A tyrosine on a helix of 2-hydroxychromene-2-carboxylate isomerase, an enzyme from Alphaproteobacteria, lies at the centre of the site considered here. The enzyme is the target, and the binder is a 119-residue nanobody (VHH).

Target sequence: MRKTIDYFFSPASGFTYLGHQALMSLAAEAGAMVRFHPMDIRKVYAEMGTTHPLEQCEARQSYRIEDQRRWARLRGLRMPPNPAHHPVDVRLPCRVILATGRLGLDQDAVTLACLRGVWAEGRNISDPGDLGEALRQIDLPAYDILHEAESEDVRDEADAVTQSAIEAEIFGSPTYVVDGERFWGQDRIEFMREKLLKAAA

Starting binder sequence: EVQLVESGGGLVQPGGSLTLSCAASGFSVSTASIAWYRQAPGKKRELVAGILRTGNIFYMDSVKGRFTISRDNAKNSVYLQMNSLRAEDTAVYYCATHTRRGRTTNAVWGQGTLVTVSS

Computed backbone of the complex, before any changes:
Amino acid sequence: MRKTIDYFFSPASGFTYLGHQALMSLAAEAGAMVRFHPMDIRKVYAEMGTTHPLEQCEARQSYRIEDQRRWARLRGLRMPPNPAHHPVDVRLPCRVILATGRLGLDQDAVTLACLRGVWAEGRNISDPGDLGEALRQIDLPAYDILHEAESEDVRDEADAVTQSAIEAEIFGSPTYVVDGERFWGQDRIEFMREKLLKAAA
Amino acid sequence: EVQLVESGGGLVQPGGSLTLSCAASGFSVSTASIAWYRQAPGKKRELVAGILRTGNIFYMDSVKGRFTISRDNAKNSVYLQMNSLRAEDTAVYYCATHTRRGRTTNAVWGQGTLVTVSS
């Protein structure tokens, strides 16, 4: 039976950006399906009692920057310092990713466009014009997606996704879940690889 | 039943201004999403700007700062004010809206209005 990776993430997360393509490559290698769960990370932090990274002590914040830079080097990704628009309200990009799925369009591409937008392109993904331009640049129907993202169905789905993350005891981004086992952080992909490739054998 | 009619196109010099109008019938613009598109000769139709149901307005990078979208509920119309026009703005301009049926939407297009920017 084909395995499913439940991918819980904030569209603005730096470690989610660093791990996104590695996750999608692993899913393809393992023949696994990825289910996208874009979540309102601030609500998750509040409900789970997790300190937001930017509210941590200065030593932890500076270490996070160091760590993100070495991961960016290892993965060959652009990640300039001081993103122009971070932190941002992620509710719009979360709804955009869900709307993409409802329209039968490429959620992987839209998720990457959001993450790259924040960390490599200086975009404000909470602004519909800036997010719409990112969608246009990957040849997706930006107006259709933005319109669908405003529907009551998508708003309800976005609330339900965030609530399901809380109920599944998700406390950070990214978190991957396979067969009920949580892997928090893009640096845990190697453990998930072992699990998925053994199951495929 | 749901119809959109564009007007206001014409010939204008570079640096000039023009206002396009999108008149709606069969629905209210006050609670609808309406977007402007354009299609230059030999090119794909591209999104320009829009106003979403919630009133949120967006502009693509190519027109941001030069174009302004507005809505007039009394005339049931949406306008595109185009300033600082350039040769690359030459295109047929269309407005579009979506009709909602259940959980799916279908686009409805106007017939278009030609804007030519030429010296």
């Amino acid at each position: 039976m084909r395995k499913t990776i439940d991918y819980f993430f904030s569209p603005a997360s730096g470690f989610t950006y660093l791990g996104h393509q590695a996750l999608m490559s692993l899913a393809a290698e393992a023949g696994a399906m990825v289910r996208f769960h874009p979540m309102d990370i601030r609500k998750v932090y509040a409900e789970m009692g997790t300190t937001h990274p930017l509210e941590q002590c200065e030593a932890r914040q500076s270490y996070r920057i160091e760590d993100q830079r070495r991961w960016a080097r290892l993965r060959g990704l652009r990640m300039p310092p001081n993103p122009a628009h971070h932190p941002v309200d992620v509710r719009l990009p979360c709804r955009v990713i869900l709307a993409t799925g409802r329209l039968g369009l490429d959620q992987d591409a839209v998720t990457l466009a959001c993450l790259r937008g924040v960390w490599a392109e200086g975009r404000n993904i909470s602004d519909p014009g800036d997010l719409g331009e990112a969608l246009r640049q990957i040849d997706l129907p930006a107006y259709d997606i933005l319109h669908e993202a405003e529907s009551e169905d998508v708003r309800d789905e976005a609330d339900a996704v965030t609530q399901s993350a809380i109920e599944a005891e998700i406390f950070g981004s990214p978190t991957y879940v396979v067969d009920g086992e949580r892997f928090w952080g893009q640096d845990r992909i190697e453990f998930m690889r072992e699990k998925l490739l053994k199951a495929a054998a | 039943e749901v119809q959109l009619v564009e007007s206001g196109g014409g010939l204008v010099q570079p640096g000039g201004s023009l206002t396009l109008s999108c008149a709606a019938s069969g629905f209210s613009v006050s609670t609808a999403s309406i977007a402007w598109y354009r299609q230059a000769p030999g090119k794909k139709r591209e999104l320009v700007a829009g106003i979403l149901r919630t009133g949120n307005i967006f502009y693509m990078d190519s027109v941001k700062g030069r174009f302004t979208i507005s809505r007039d509920n009394a005339k049931n119309s949406v306008y595109l004010q185009m300033n600082s026009l350039r040769a690359e703005d030459t295109a047929v301009y269309y407005c579009a809206t979506h009709t909602r049926r259940g959980r799916t939407t279908n686009a409805v297009w106007g017939q278009g209005t030609l804007v030519t920017v030429s010296s």

All structures and binding effects described here are computed predictions, not experimental measurements. Residues are numbered sequentially along each chain, without an antibody numbering scheme.

The target's tyrosine, Tyr143, is surrounded by the binder's Ser33 and Ala35 from CDR1, Leu52 and Phe58 from CDR2, His98 from CDR3, and Tyr37 and Leu47 from the framework. The same target helix presents Asp144, Leu146, His147 and Glu150. Each trial alters the parent sequence, meaning the best design so far, and is ranked against it.

## Trial 1

What happens to binding when the binder carries p.Leu52Arg and p.Arg53Thr?

Predicted binding deteriorates sharply, so the parent sequence stands. In CDR2, Leu52 rests against the target's Tyr143, Leu146 and Glu150, while Arg53 hydrogen-bonds to the Glu150 backbone. The variant cannot be placed reliably on the target. A charge in leucine's largely nonpolar spot may be costly, but either substitution could be responsible.

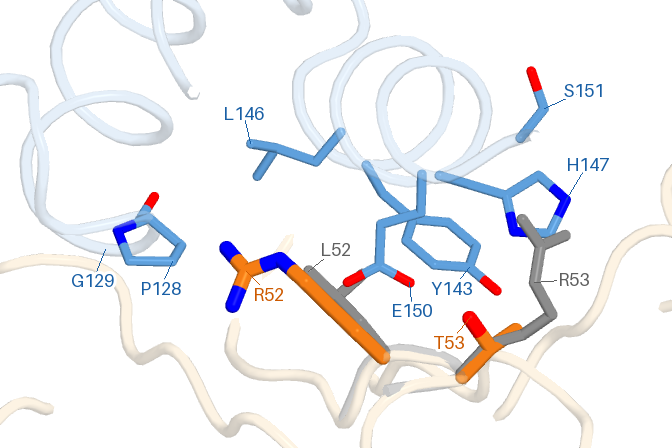
The p.Leu52Arg and p.Arg53Thr variant is overlaid on the parent pose, with old side chains gray, new ones orange, and target residues including Tyr143, Leu146 and Glu150 blue. Each close-up shows one of several predicted models, with close polar atoms joined by dashes; the text follows the consensus of the predictions, so the two can differ.

## Trial 2

Would leaving p.Thr54Ser off the panel mean missing a better binder?

Yes, it is predicted to bind better, and it joins the parent sequence. Thr54 in CDR2 leans on the target's Glu150 and hydrogen-bonds to it. Serine gives up the packing but keeps that bond and adds a backbone hydrogen bond. Losing the methyl group may let the loop settle more comfortably against the glutamate.

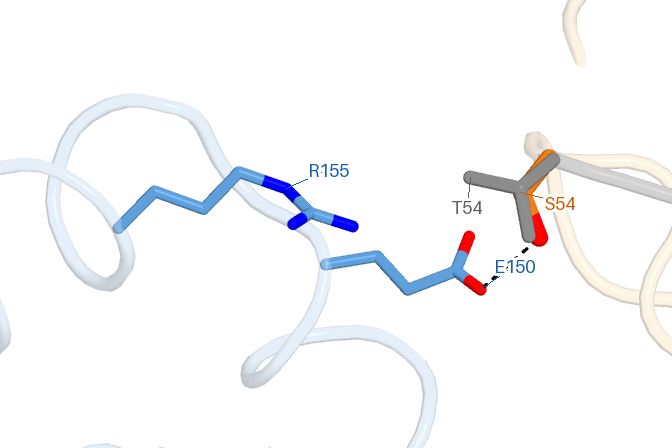
The p.Thr54Ser substitution appears beside target Glu150 and Arg155.

## Trial 3

Does combining p.Ser33Tyr with p.Arg103Trp hurt or help binding?

It is predicted to hurt badly, and neither is kept. The binder's Ser33 fits against target Tyr143 and His147, with hydrogen bonds to both, while its CDR3 Arg103 lies near the like-charged target Arg102. No dependable structure emerges for the variant. Tyrosine may be too bulky for serine's place, outweighing any relief of repulsion, though tryptophan could also be at fault.

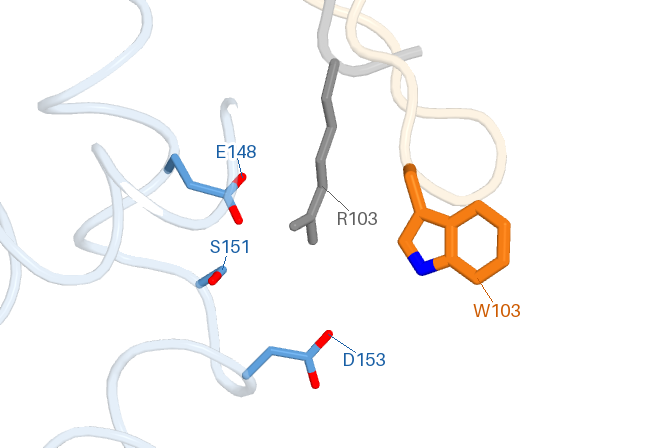
The p.Arg103Trp substitution is overlaid on the parent pose near target Glu148, Ser151 and Asp153.

## Trial 4

What's the binding verdict on p.Ile34Val with p.Arg53Pro?

Very favorable: modelled binding is much stronger, and both enter the parent sequence. CDR1 residue 34 only grazes target Tyr143 before and after. In CDR2, Pro53 packs against target Glu150, where arginine makes a backbone hydrogen bond. The binder's Ser33 also gains a hydrogen bond to Tyr143, while Leu52 loses contact with that ring. Proline may stiffen the loop in a suitable shape, but its contribution cannot be separated from valine's.

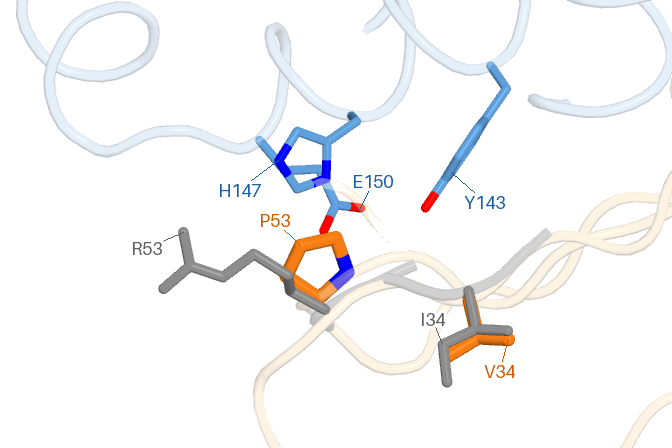
The p.Arg53Pro and p.Ile34Val substitutions appear with target Tyr143, His147 and Glu150.

## Trial 5

How does binding respond to p.Ser33Arg and p.Leu52Gly?

It is expected to fall steeply, so both are discarded. Ser33 normally hydrogen-bonds to target Tyr143 and His147, and Leu52 covers target Leu146 and Glu150. The new contacts are too uncertain to describe. Arginine plausibly crowds the first position, while glycine leaves a gap at the second.

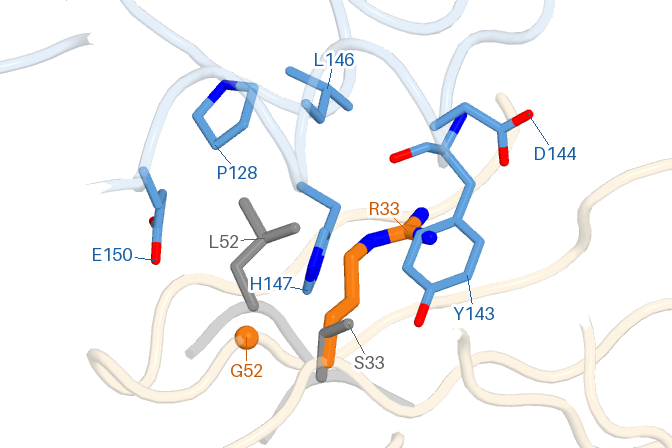
The p.Ser33Arg and p.Leu52Gly substitutions are superimposed on the parent pose near target Tyr143, Leu146, His147 and Glu150.

## Trial 6

Would skipping the variant with p.Val34Met and p.Leu52Ile mean overlooking a better binder?

No, computed binding declines greatly, and the parent sequence is unchanged. Val34 scarcely reaches target Tyr143, whereas Leu52 lies against target Leu146 and Glu150. The variant has no trustworthy placement. Isoleucine branches closer to the backbone than leucine and may fit the helix less well, or the longer methionine may disturb CDR1.

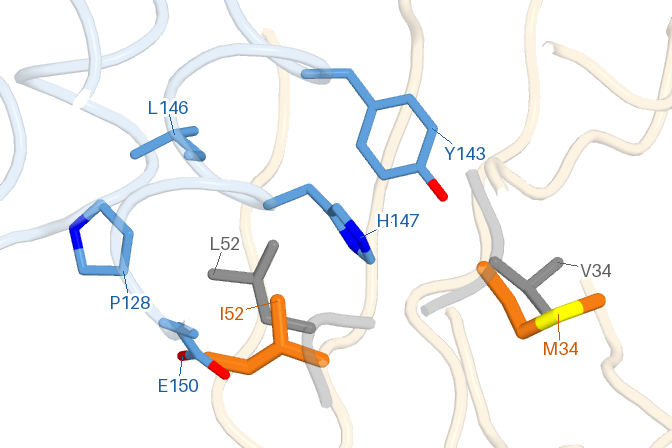
The p.Leu52Ile and p.Val34Met substitutions are laid over the parent pose beside target Tyr143, Leu146 and Glu150.

## Trial 7

Do p.Ser33Gln and p.Asn56Tyr together help or hurt?

They hurt predicted binding severely and are set aside. Ser33 is closely engaged with target Tyr143 and His147, while Asn56 in CDR2 just brushes target Glu150. Where their replacements sit is unresolved. Glutamine can form hydrogen bonds but may be too long to reproduce serine's, and the tyrosine's share of the loss is unknown.

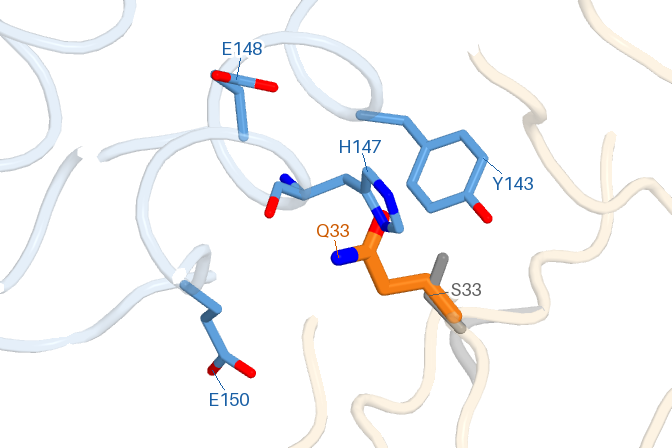
The p.Ser33Gln substitution is overlaid on the parent pose with target Tyr143, His147, Glu148 and Glu150.

## Trial 8

What's the verdict on p.Pro53Arg paired with p.Phe58Leu?

Very unfavorable: modelled binding is far weaker, so Pro53 and Phe58 stay. The proline touches target Glu150, and the phenylalanine spans target Pro128, Tyr143 and Leu146. No reliable complex is obtained for the variant. A looser CDR2 and a smaller nonpolar surface could both contribute.

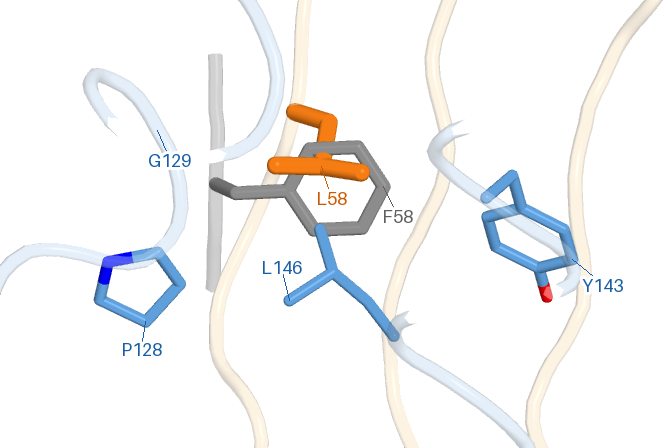
The p.Phe58Leu substitution appears with target Pro128, Gly129, Tyr143 and Leu146.

## Trial 9

What happens to binding with p.Ser33Phe and p.Thr97Phe?

It is predicted to deteriorate greatly, and neither is carried forward. Phenylalanine lacks the hydroxyl through which Ser33 bonds to target Tyr143 and His147. Thr97 in CDR3 makes only glancing contact with Tyr143. The variant's arrangement is uncertain, but there may be too little room for either new ring.

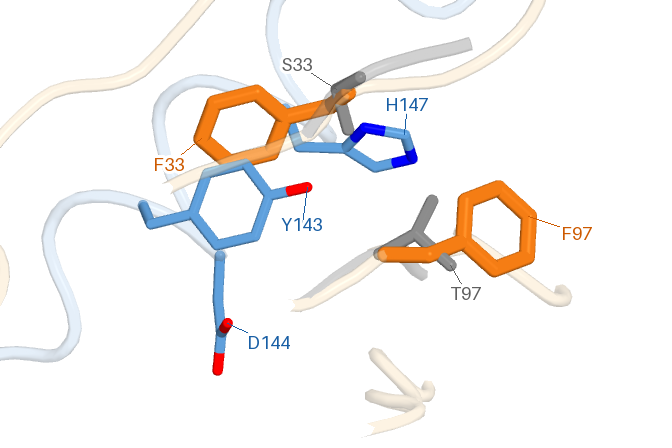
The p.Ser33Phe and p.Thr97Phe substitutions are superimposed on the parent pose near target Tyr143, Asp144 and His147.

## Trial 10

Would leaving p.Ser54Lys off the panel mean missing a better binder?

No, predicted binding declines, and Ser54 remains. Lysine keeps the backbone hydrogen bond to target Glu150 but loses serine's side-chain bond. It packs against target Glu150 and Arg155 and forms a salt bridge with Glu152. The lost bond and repulsion from the positive Arg155 seem to outweigh that salt bridge.

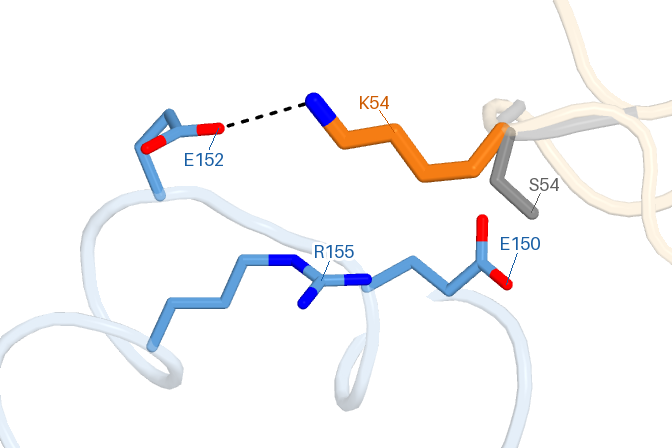
The p.Ser54Lys substitution appears beside target Glu150, Glu152 and Arg155.

## Trial 11

Does p.Thr105Leu hurt or help binding?

It helps, according to the prediction, and becomes part of the parent sequence. Thr105 in CDR3 has no lasting contact with the target, whereas leucine settles against the target's Leu103 and His147. The longer, nonpolar side chain probably extends the interface by covering surface that threonine leaves exposed.

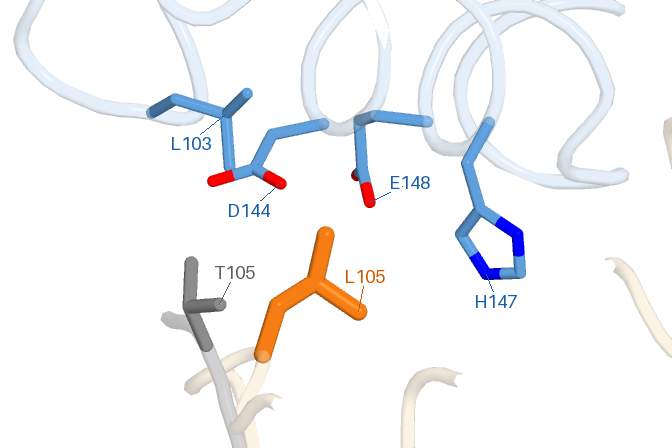
The p.Thr105Leu substitution appears with target Leu103, Asp144, His147 and Glu148.

## Trial 12

What's the binding verdict on p.Thr97Tyr?

Very unfavorable: computed binding is much weaker, so Thr97 stays. Threonine skims target Tyr143, and its replacement finds no steady partner on the target. Meanwhile the binder's Ser33 loses its packing and hydrogen bonds with Tyr143. CDR2 gains contacts, from Ile51 and Leu52 to Tyr143 and from Phe58 to target Gly129, but these apparently do not compensate. Bulk at position 97 seems to disturb the central fit indirectly.

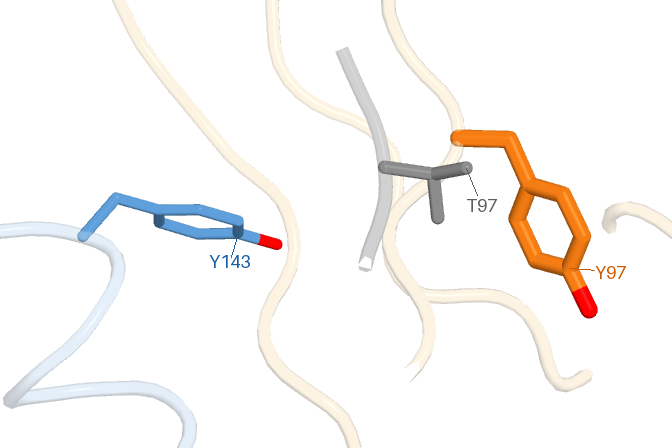
The p.Thr97Tyr substitution is shown with target Tyr143.

## Trial 13

What happens to binding when the binder carries p.Phe58Leu alone?

Predicted binding deteriorates, and Phe58 is retained. Leucine still meets target Pro128 and Tyr143 but no longer packs against Leu146. Around Tyr143, the binder's Ile51 and Leu52 gain contacts, while Ser33 loses its backbone hydrogen bond and Tyr37 its packing. Binder Leu47 also parts from target Ala142. The broader aromatic ring appears to fill this nonpolar patch better.

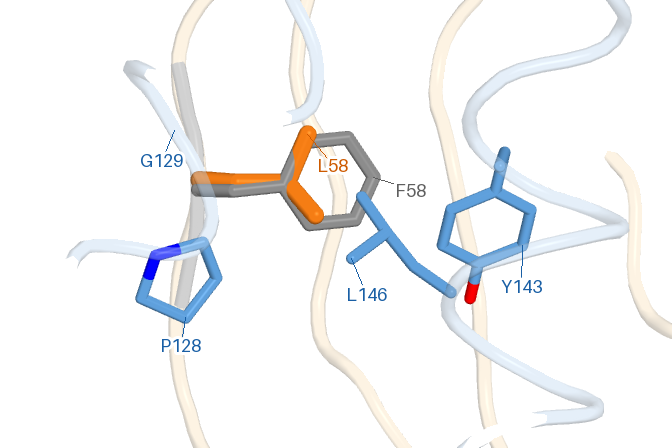
The p.Phe58Leu substitution is shown among target Pro128, Gly129, Tyr143 and Leu146.

## Trial 14

Would skipping p.Phe58Glu mean overlooking a better binder?

No, binding is expected to decline drastically, and the parent sequence holds. The variant yields no credible bound structure. Phenylalanine's target partners, Pro128, Tyr143 and Leu146, are largely nonpolar, so glutamate would probably shed water there with no opposite charge to pair with.

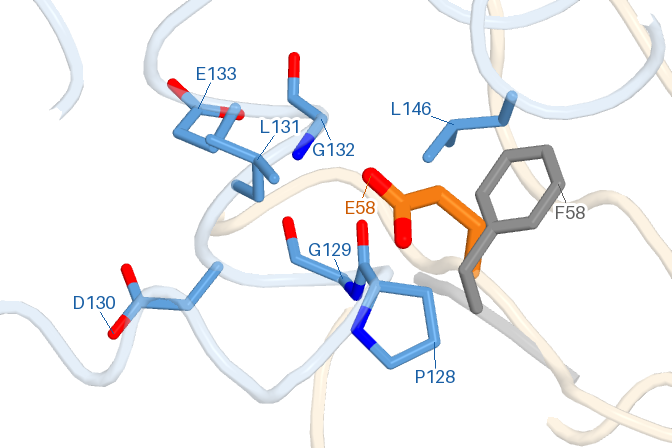
The p.Phe58Glu substitution is laid over the parent pose near target Pro128, Asp130, Glu133 and Leu146.

## Trial 15

Is p.Leu52Tyr a help or a hindrance to binding?

It is predicted to be a major hindrance, so Leu52 stays. Leucine nestles against target Leu146 and Glu150, while tyrosine's contacts cannot be assigned with confidence. The rigid ring may simply not fit. A need for leucine's size and shape would also agree with the paired trials that put arginine, glycine or isoleucine here.

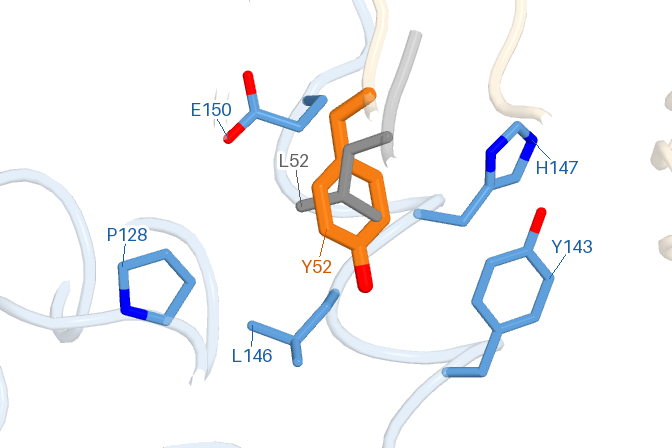
The p.Leu52Tyr substitution appears with target Tyr143, Leu146, His147 and Glu150.

## Trial 16

What's the verdict on p.Phe58Leu combined with p.His98Tyr?

Unfavorable: modelled binding is weaker, and neither is adopted. In CDR3, Tyr98 reproduces histidine's packing against target Tyr143, Asp144 and His147, and its hydrogen bond to Asp144. Leu58, however, only brushes the patch that phenylalanine covers. The binder's Ser33 loses its hold on Tyr143, which instead meets Leu52 and forms backbone hydrogen bonds with Val34 and Ile51. Since p.Phe58Leu alone also lowers predicted binding, it may account for the loss, leaving tyrosine's own effect unsettled.

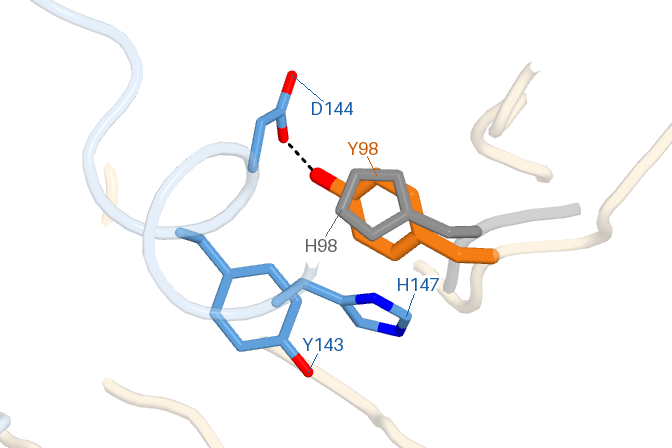
The p.His98Tyr substitution appears beside target Tyr143, Asp144 and His147.

## Trial 17

How does binding respond to p.Ser33Ile?

It is predicted to fall sharply, and Ser33 is kept. Isoleucine's side chain cannot supply serine's hydrogen bonds to target Tyr143 and His147, and the variant has no convincing position on the target. This lone substitution supports what the pairs containing tyrosine, arginine, glutamine and phenylalanine suggest: position 33 probably needs to be small and polar.

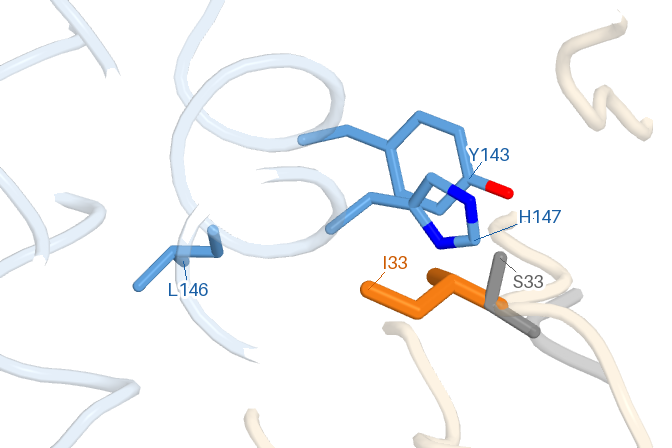
The p.Ser33Ile substitution is overlaid on the parent pose near target Tyr143, Leu146 and His147.

## The design and its site

The best design in the series carries p.Ile34Val, p.Arg53Pro, p.Thr54Ser and p.Thr105Leu. It is predicted to bind far better than the starting binder, and its interface is modelled with confidence.

Final binder sequence: EVQLVESGGGLVQPGGSLTLSCAASGFSVSTASVAWYRQAPGKKRELVAGILPSGNIFYMDSVKGRFTISRDNAKNSVYLQMNSLRAEDTAVYYCATHTRRGRTLNAVWGQGTLVTVSS

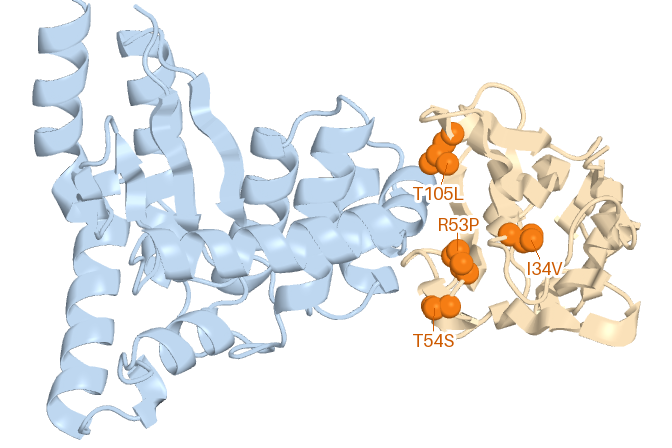
The whole final complex shows the target in pale blue and the binder in pale orange, with side chains that differ from the start as orange spheres.

The predictions favor a binder that encloses target Tyr143 and follows its helix to Glu150. At the centre, they favor a small hydrogen-bonding serine at binder position 33, leucine at 52 and an aromatic phenylalanine at 58. The binder's Ala35, Tyr37, Leu47 and His98 complete the enclosure, with His98 also bonding to target Asp144. Toward the edges, they favor serine at 54 to bond with target Glu150, proline at 53 together with valine at 34, and a nonpolar leucine at 105 against target Leu103 and His147. Binder Met60 adds packing and Arg100 a salt bridge to target Glu148, though no trial tests either.

The changes to avoid, on these predictions, are larger side chains at binder positions 33 and 97, a different shape at 52, lysine at 54, and a smaller or charged residue at 58.